Researcher: The target is the large ribosomal subunit protein uL29c from Eustigmatophyceae: MSLPKYKDLKNYELAEIETQLVKAKKELLFLRIQKANFSRFSPHLMTHTRHQISQLLTRKRSLQTSSIRAK

The starting design is a 90-residue minibinder: HFNPKRAIDDAERRAKAMSPAERARVINEGIAKLKRYRAKGRRDGSFSPAEREDIMNLMADSYMAAEAAGDEEKVDELEELIDDLIELAQ

Structure prediction before any mutation:
Amino acid sequence: MSLPKYKDLKNYELAEIETQLVKAKKELLFLRIQKANFSRFSPHLMTHTRHQISQLLTRKRSLQTSSIRAK
Amino acid sequence: HFNPKRAIDDAERRAKAMSPAERARVINEGIAKLKRYRAKGRRDGSFSPAEREDIMNLMADSYMAAEAAGDEEKVDELEELIDDLIELAQ
């Protein structure tokens, strides 16, 4: 049962990363539109959200590379 | 008036209900309109309140349609357009 469990856990983590990416991308879009609308804008939150997206993309790339090796 | 969170959530809901053909239409028309606004903003240096609202709705609708379509190329293009327009809107 080892291979199915490992593959299931990896696929779960990739799916979670995609969910978090969509959420972060929506947050960044919200901050962008707030800036254009001159309303409650936080440059600090925009920077943080961009960093979060970068970290998620790096993690995704790492997991995809690990999947190739695991074959 | 304009609520960014509601606009994005509504755009996402609409994009998920669209066919692939409708998503493509929304994406392509949105990009074309935003490019025209970018050119106008570079020429005029400002946007009217009506233009700002139209731009913000186009950003929400086209971005969420591109995200729902999984069209990474269009998402990237929209991010560049959006960032350019934000700078012009200040």

How does it sit?

Modeller: Its first and third helices cover a hydrophobic patch formed by target L29, F30 and I33. Around that patch, binder acids pair with target K25, K26, R32 and R50. All structures and binding effects here are model predictions, so experiments might show something different.

Researcher: Call the best design so far the template, with each candidate made from it. The first swap is M to L at position 56, where methionine touches target I33 and N37. How does that change predicted binding?

Modeller: It leaves binding about as is, and the template stays. Leucine keeps target N37 and trades I33 for A36, apparently an even exchange.

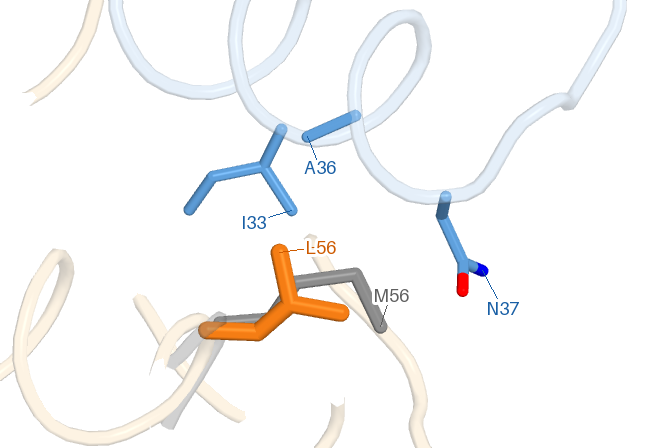
M to L at position 56, with the old side chain gray, the new one orange, and target I33, A36 and N37 blue. Dashes in these pictures mark polar contacts in a single prediction; the text goes by what most predictions agree on, which may be fewer bonds.

Researcher: Binder P4 rests on target F30 and I33, and binder M64 on target K26 and L29. With P to M at position 4 and M to Q at position 64, would the binder hold on more firmly?

Modeller: No, less firmly, by prediction, so neither is kept. The candidate's placement is too uncertain to describe new contacts. Losing proline's rigidity or putting a polar group beside target L29 could each be responsible.

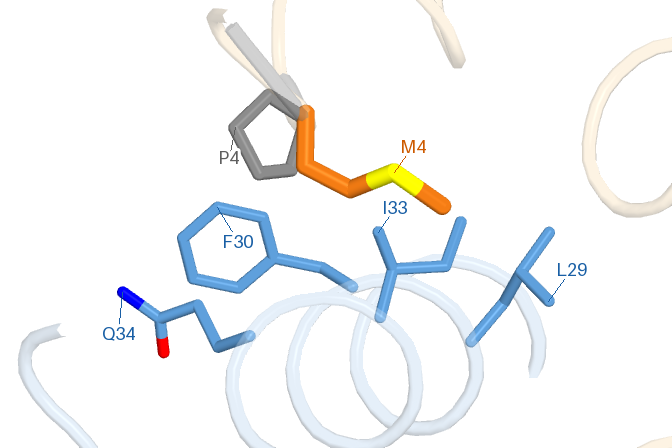
P to M at position 4, overlaid on the template's pose, with target L29, F30, I33 and Q34.

Researcher: Binder I8 sits among target K26, L29, F30 and I33. Which direction does binding move with I to V at position 8?

Modeller: Upward in the predictions, and this becomes the template. Valine gives up target I33 but keeps the others, while binder P4 gains target Q34 and N37. The smaller side chain may let the start of the helix settle closer.

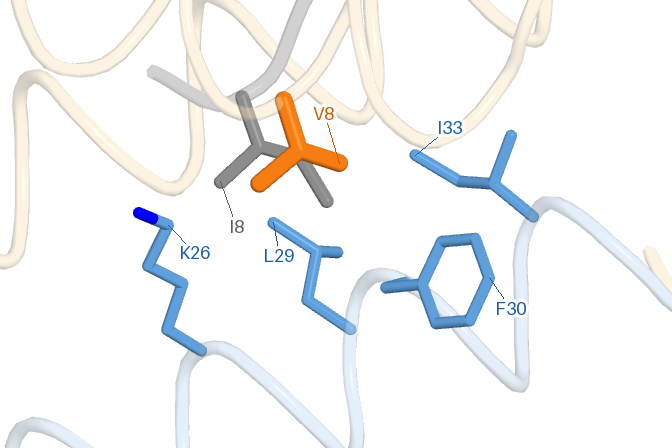
I to V at position 8, with target K26, L29, F30 and I33.

Researcher: Binder E79 lies against target R32, and binder I86 against target R32 and K35. Would E to D at position 79 plus I to V at position 86 tighten or loosen the grip?

Modeller: They tighten the modelled grip greatly, and both enter the template. Aspartate forms a salt bridge with target R32, and valine keeps isoleucine's partners. Binder D83 also gains a salt bridge to target R50, and binder Q90 a hydrogen bond to the backbone of target K35. Shorter side chains may seat the fourth helix better, though neither swap can be credited alone.

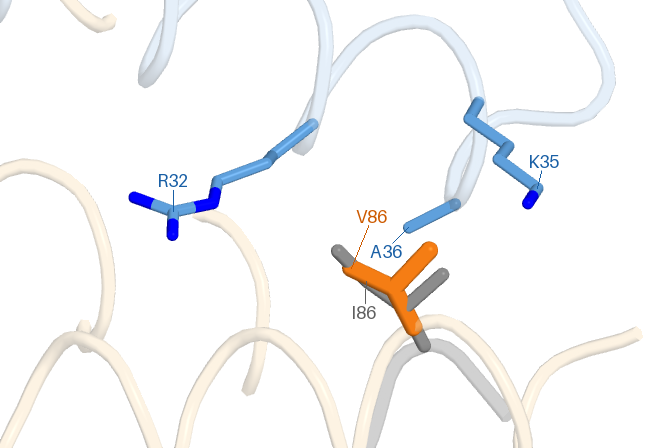
I to V at position 86, with target R32, K35 and A36.

Researcher: Binder E12 leans on target K26 and forms a salt bridge with it. Does E to D at position 12 make the association less stable?

Modeller: No, computed stability is about the same, and the template keeps glutamate. Aspartate makes the same contacts, suggesting that the flexible lysine accommodates either acid.

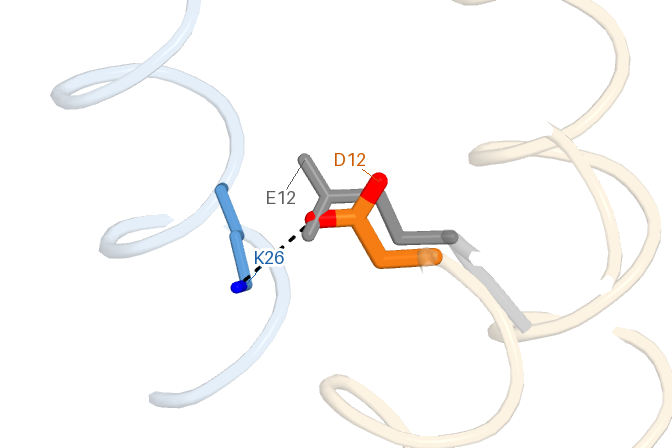
E to D at position 12, with target K26.

Researcher: In the binder's end loops, F2 touches target I33, while Q90 lies along target K35 and bonds to its backbone. Do F to N at position 2 and Q to I at position 90 improve recognition?

Modeller: No, predicted recognition worsens sharply, so both are dropped. Asparagine only grazes target N37, and isoleucine touches target K35 without the hydrogen bond. Binder M64 gains target K26, but binder P4 and M56 lose target N37 and A36, respectively. The aromatic contact, the hydrogen bond or both may help hold the ends down.

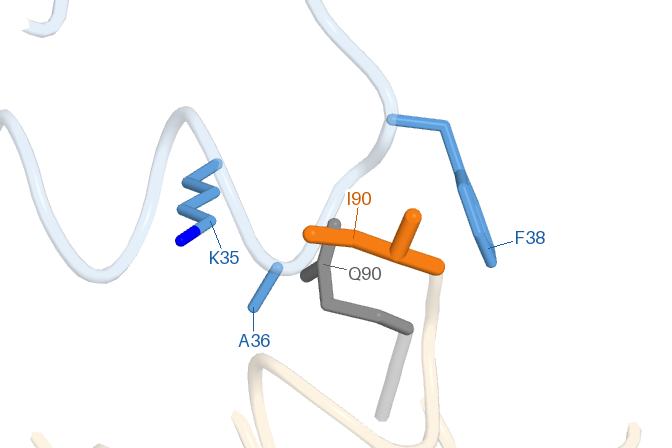
Q to I at position 90, with target K35, A36 and F38.

Researcher: On the current template, binder M56 reaches target I33, A36 and N37. What does M to L at position 56 do here?

Modeller: It leaves predicted binding much as is, so methionine stays. Leucine keeps target I33 and N37, binder V86 picks up target A36, and binder F2 replaces P4 against target N37. The contacts seem simply to be redistributed.

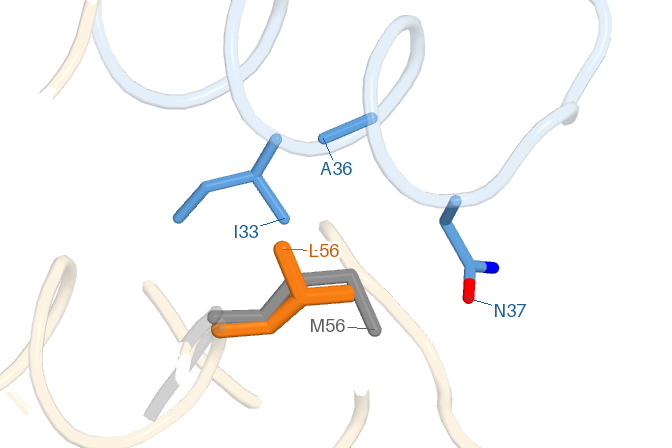
M to L at position 56, with target I33, A36 and N37.

Researcher: Binder M64 now touches just target L29. With M to I at position 64, would the hold be firmer?

Modeller: No, it is expected to be about as firm, and the template stands. Isoleucine also meets target L29, so either hydrophobic shape seems adequate.

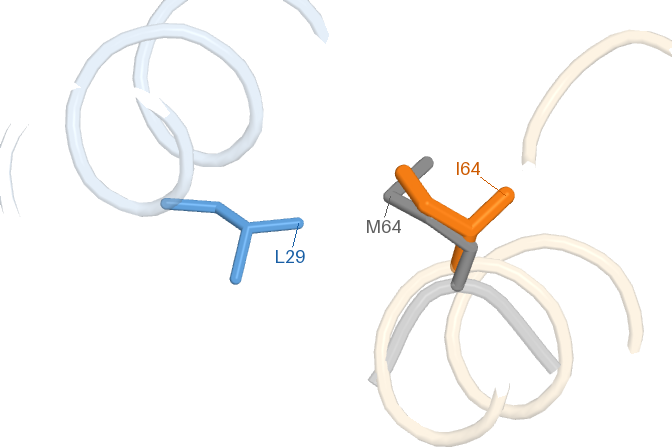
M to I at position 64, with target L29.

Researcher: Binder E67 makes a salt bridge with target K25. Which way does binding move with E to L at position 67?

Modeller: Predicted binding moves upward, and leucine joins the template. It lies against target K25, which binder V75 now also reaches, while binder M64 gains target K26. Lysine has a long hydrocarbon stem, and covering it may be worth more than an exposed charge pair.

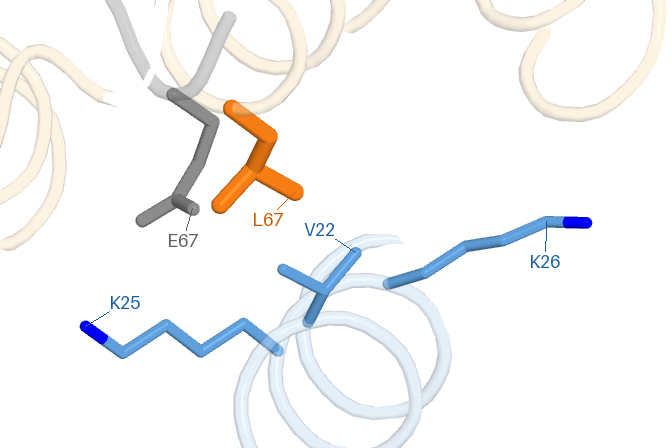
E to L at position 67, with target V22, K25 and K26.

Researcher: With that leucine resting on target K25, would L to I at position 67 tighten or loosen the grip?

Modeller: Neither, the predictions suggest, so leucine remains. Isoleucine touches target V22 as well as K25, but binder V75 loses that lysine, perhaps cancelling the gain.

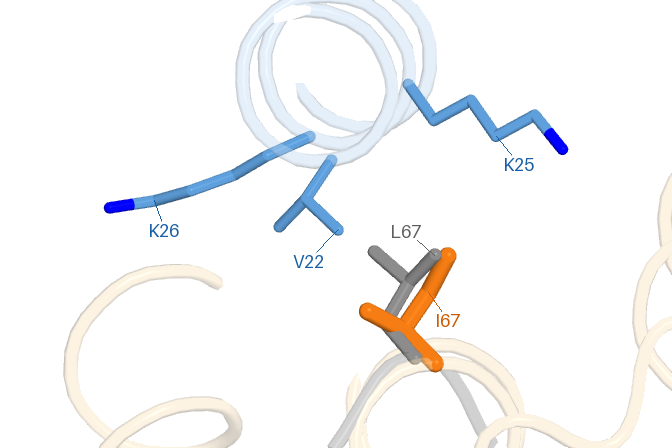
L to I at position 67, with target V22, K25 and K26.

Researcher: Binder D83 pairs with target R32 and R50, and binder V86 touches target R32 and K35. Do D to W at position 83 and V to N at position 86 make the association less stable?

Modeller: Yes, far less stable as modelled, and the candidate is set aside. Tryptophan only brushes the arginines, while asparagine hydrogen-bonds to the backbone of target R32. Binder Q90 lets go of target K35, and binder V75 of target K25. Losing the salt bridges is a plausible cause, but the lost valine packing could matter too.

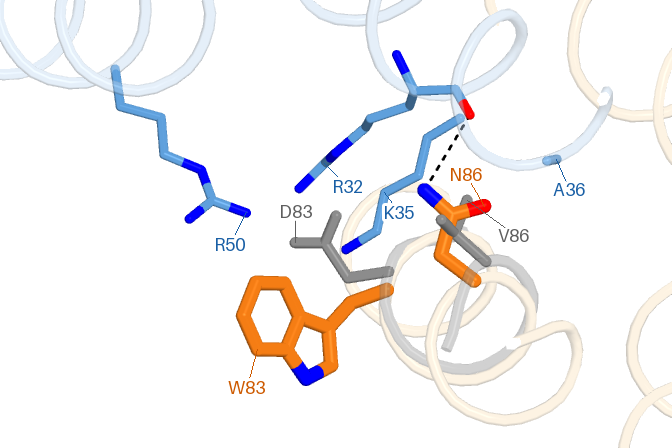
V to N at position 86 and D to W at position 83, with target R32, K35, A36 and R50.

Researcher: Binder E87 has a salt bridge to target K35. Does E to Q at position 87 improve recognition?

Modeller: No, computed recognition is essentially unaffected, and the template is unchanged. Glutamine finds no lasting partner, so that bridge probably contributes little.

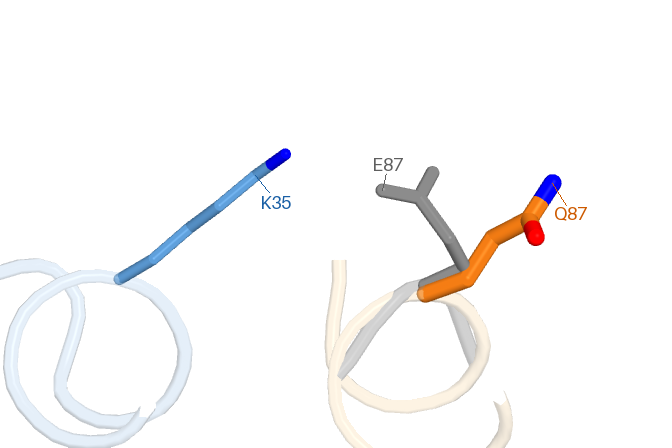
E to Q at position 87, with target K35.

Researcher: Binder Y63 lies across target K25 and L29. How does Y to K at position 63 change binding?

Modeller: It erodes predicted binding, so tyrosine stays. Lysine still touches target L29 but brings a positive charge near target R32. Binder D83 loses its bridge to target R50, and binder V75 its contact with target K25. Repulsion and the missing ring may both contribute.

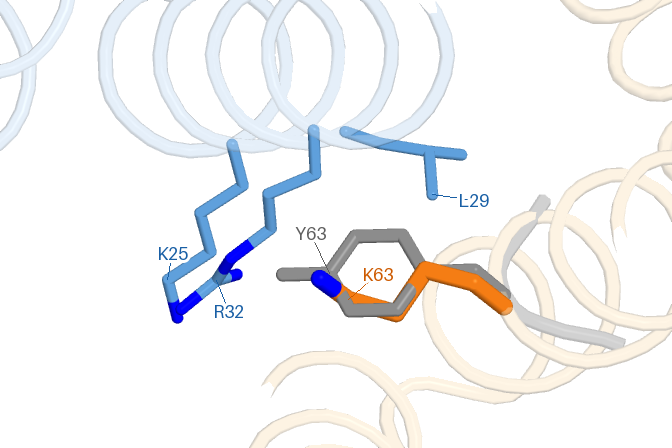
Y to K at position 63, with target K25, L29 and R32.

Researcher: Binder E12 pairs with target K26, and binder V86 meets target R32 and K35. With E to F at position 12 and V to I at position 86, would the binder hold more firmly?

Modeller: No, far less firmly in the predictions, and neither is carried forward. Phenylalanine touches target V22 and K26 with no salt bridge, and isoleucine keeps target R32 but trades K35 for A36. Binder D79 gains a backbone hydrogen bond with target R32, yet binder M56, V75 and D83 lose target A36, K25 and R50, respectively. The missing charge, the added bulk or both may unsettle the fit.

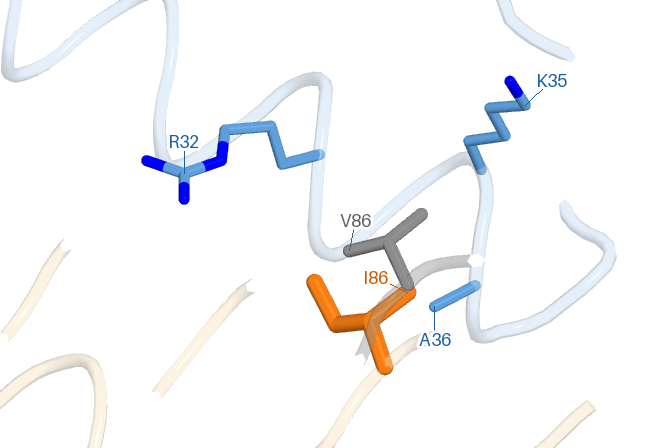
V to I at position 86, with target R32, K35 and A36.

Researcher: Binder K5 rests on target F30. Where does binding go with K to F at position 5?

Modeller: Nowhere much; the prediction stays flat and lysine is retained. Phenylalanine touches the same ring, so lysine's stem may already supply enough contact.

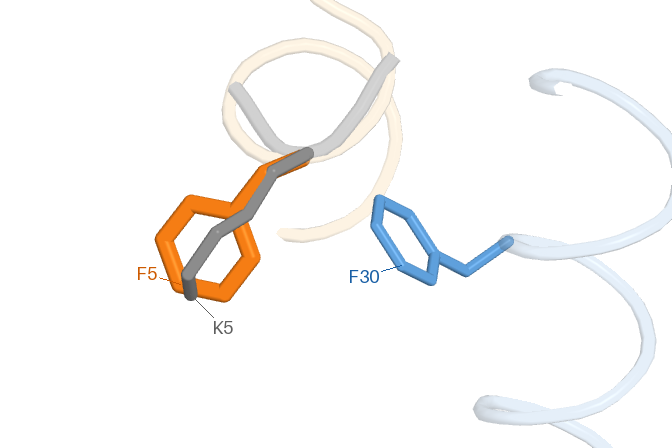
K to F at position 5, with target F30.

Researcher: Binder V8 touches target K26, L29 and F30, and binder M56 touches target I33, A36 and N37. Would V to I at position 8 with M to L at position 56 tighten or loosen the grip?

Modeller: Likely neither, as modelled, so the template holds. Isoleucine regains target I33, target A36 passes from binder position 56 to V86, and binder P4 loses target N37. Valine's earlier advantage may depend on its surroundings; the contacts don't explain why reversing it costs nothing evident here.

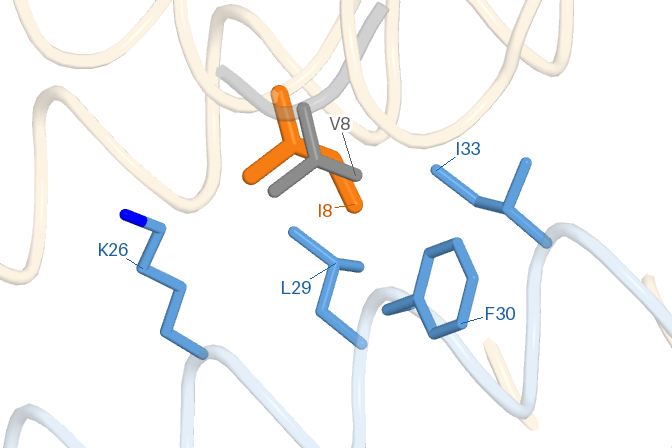
V to I at position 8, with target K26, L29, F30 and I33.

Researcher: Binder D9 forms a salt bridge with target K26. Does D to E at position 9 make the association less stable?

Modeller: No, predicted stability is about the same, and aspartate stays. Glutamate makes no persistent contact, but binder E12 still pairs with that lysine, which may suffice.

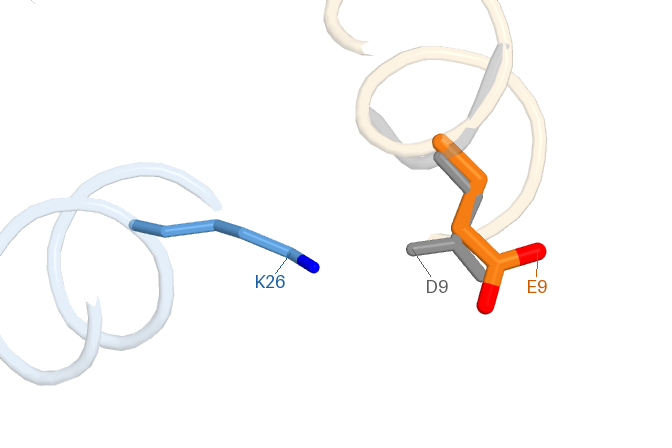
D to E at position 9, with target K26.

Researcher: Which design comes out best overall?

Modeller: The template carrying V8, L67, D79 and V86, which is predicted to bind far better than the start, with a confidently modelled interface: HFNPKRAVDDAERRAKAMSPAERARVINEGIAKLKRYRAKGRRDGSFSPAEREDIMNLMADSYMAALAAGDEEKVDELDELIDDLVELAQ

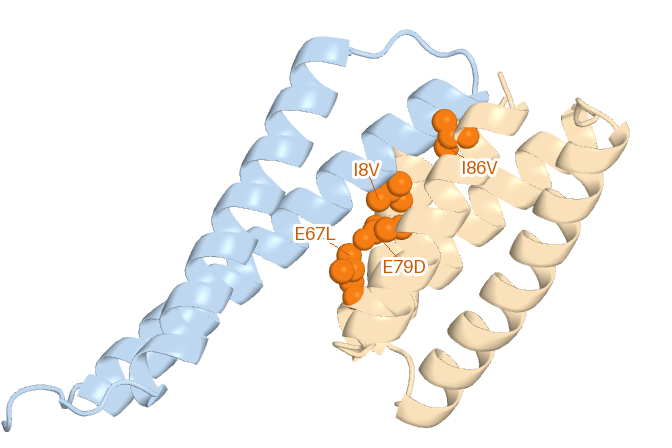
The final complex, with the target pale blue, the binder pale orange, and side chains that differ from the start as orange spheres.

Researcher: So what does this target want from a binder?

Modeller: The predictions favor a hydrophobic centre with acids around it. Binder F2, P4, V8, M56, M59, Y63 and M64 cover target L29, F30 and I33, with leucine tolerated at 56 and isoleucine at 64. At binder position 67, leucine or isoleucine suits target K25 better than glutamate, so a target lysine does not always call for an acid.

Acids are favored at binder positions 79 and 83, facing the target's arginines, together with a compact valine at 86 and a glutamine at 90 that bonds to the target's backbone. Those preferences rest on paired swaps. Either acid serves at binder position 12, while positions 5, 9 and 87 tolerate the changes tried.

The predictions argue against lysine at binder position 63, near target R32, and against combined swaps that alter positions 4 and 64, strip the end loops of their anchors, or remove the acid at 12 or 83 while replacing the valine at 86.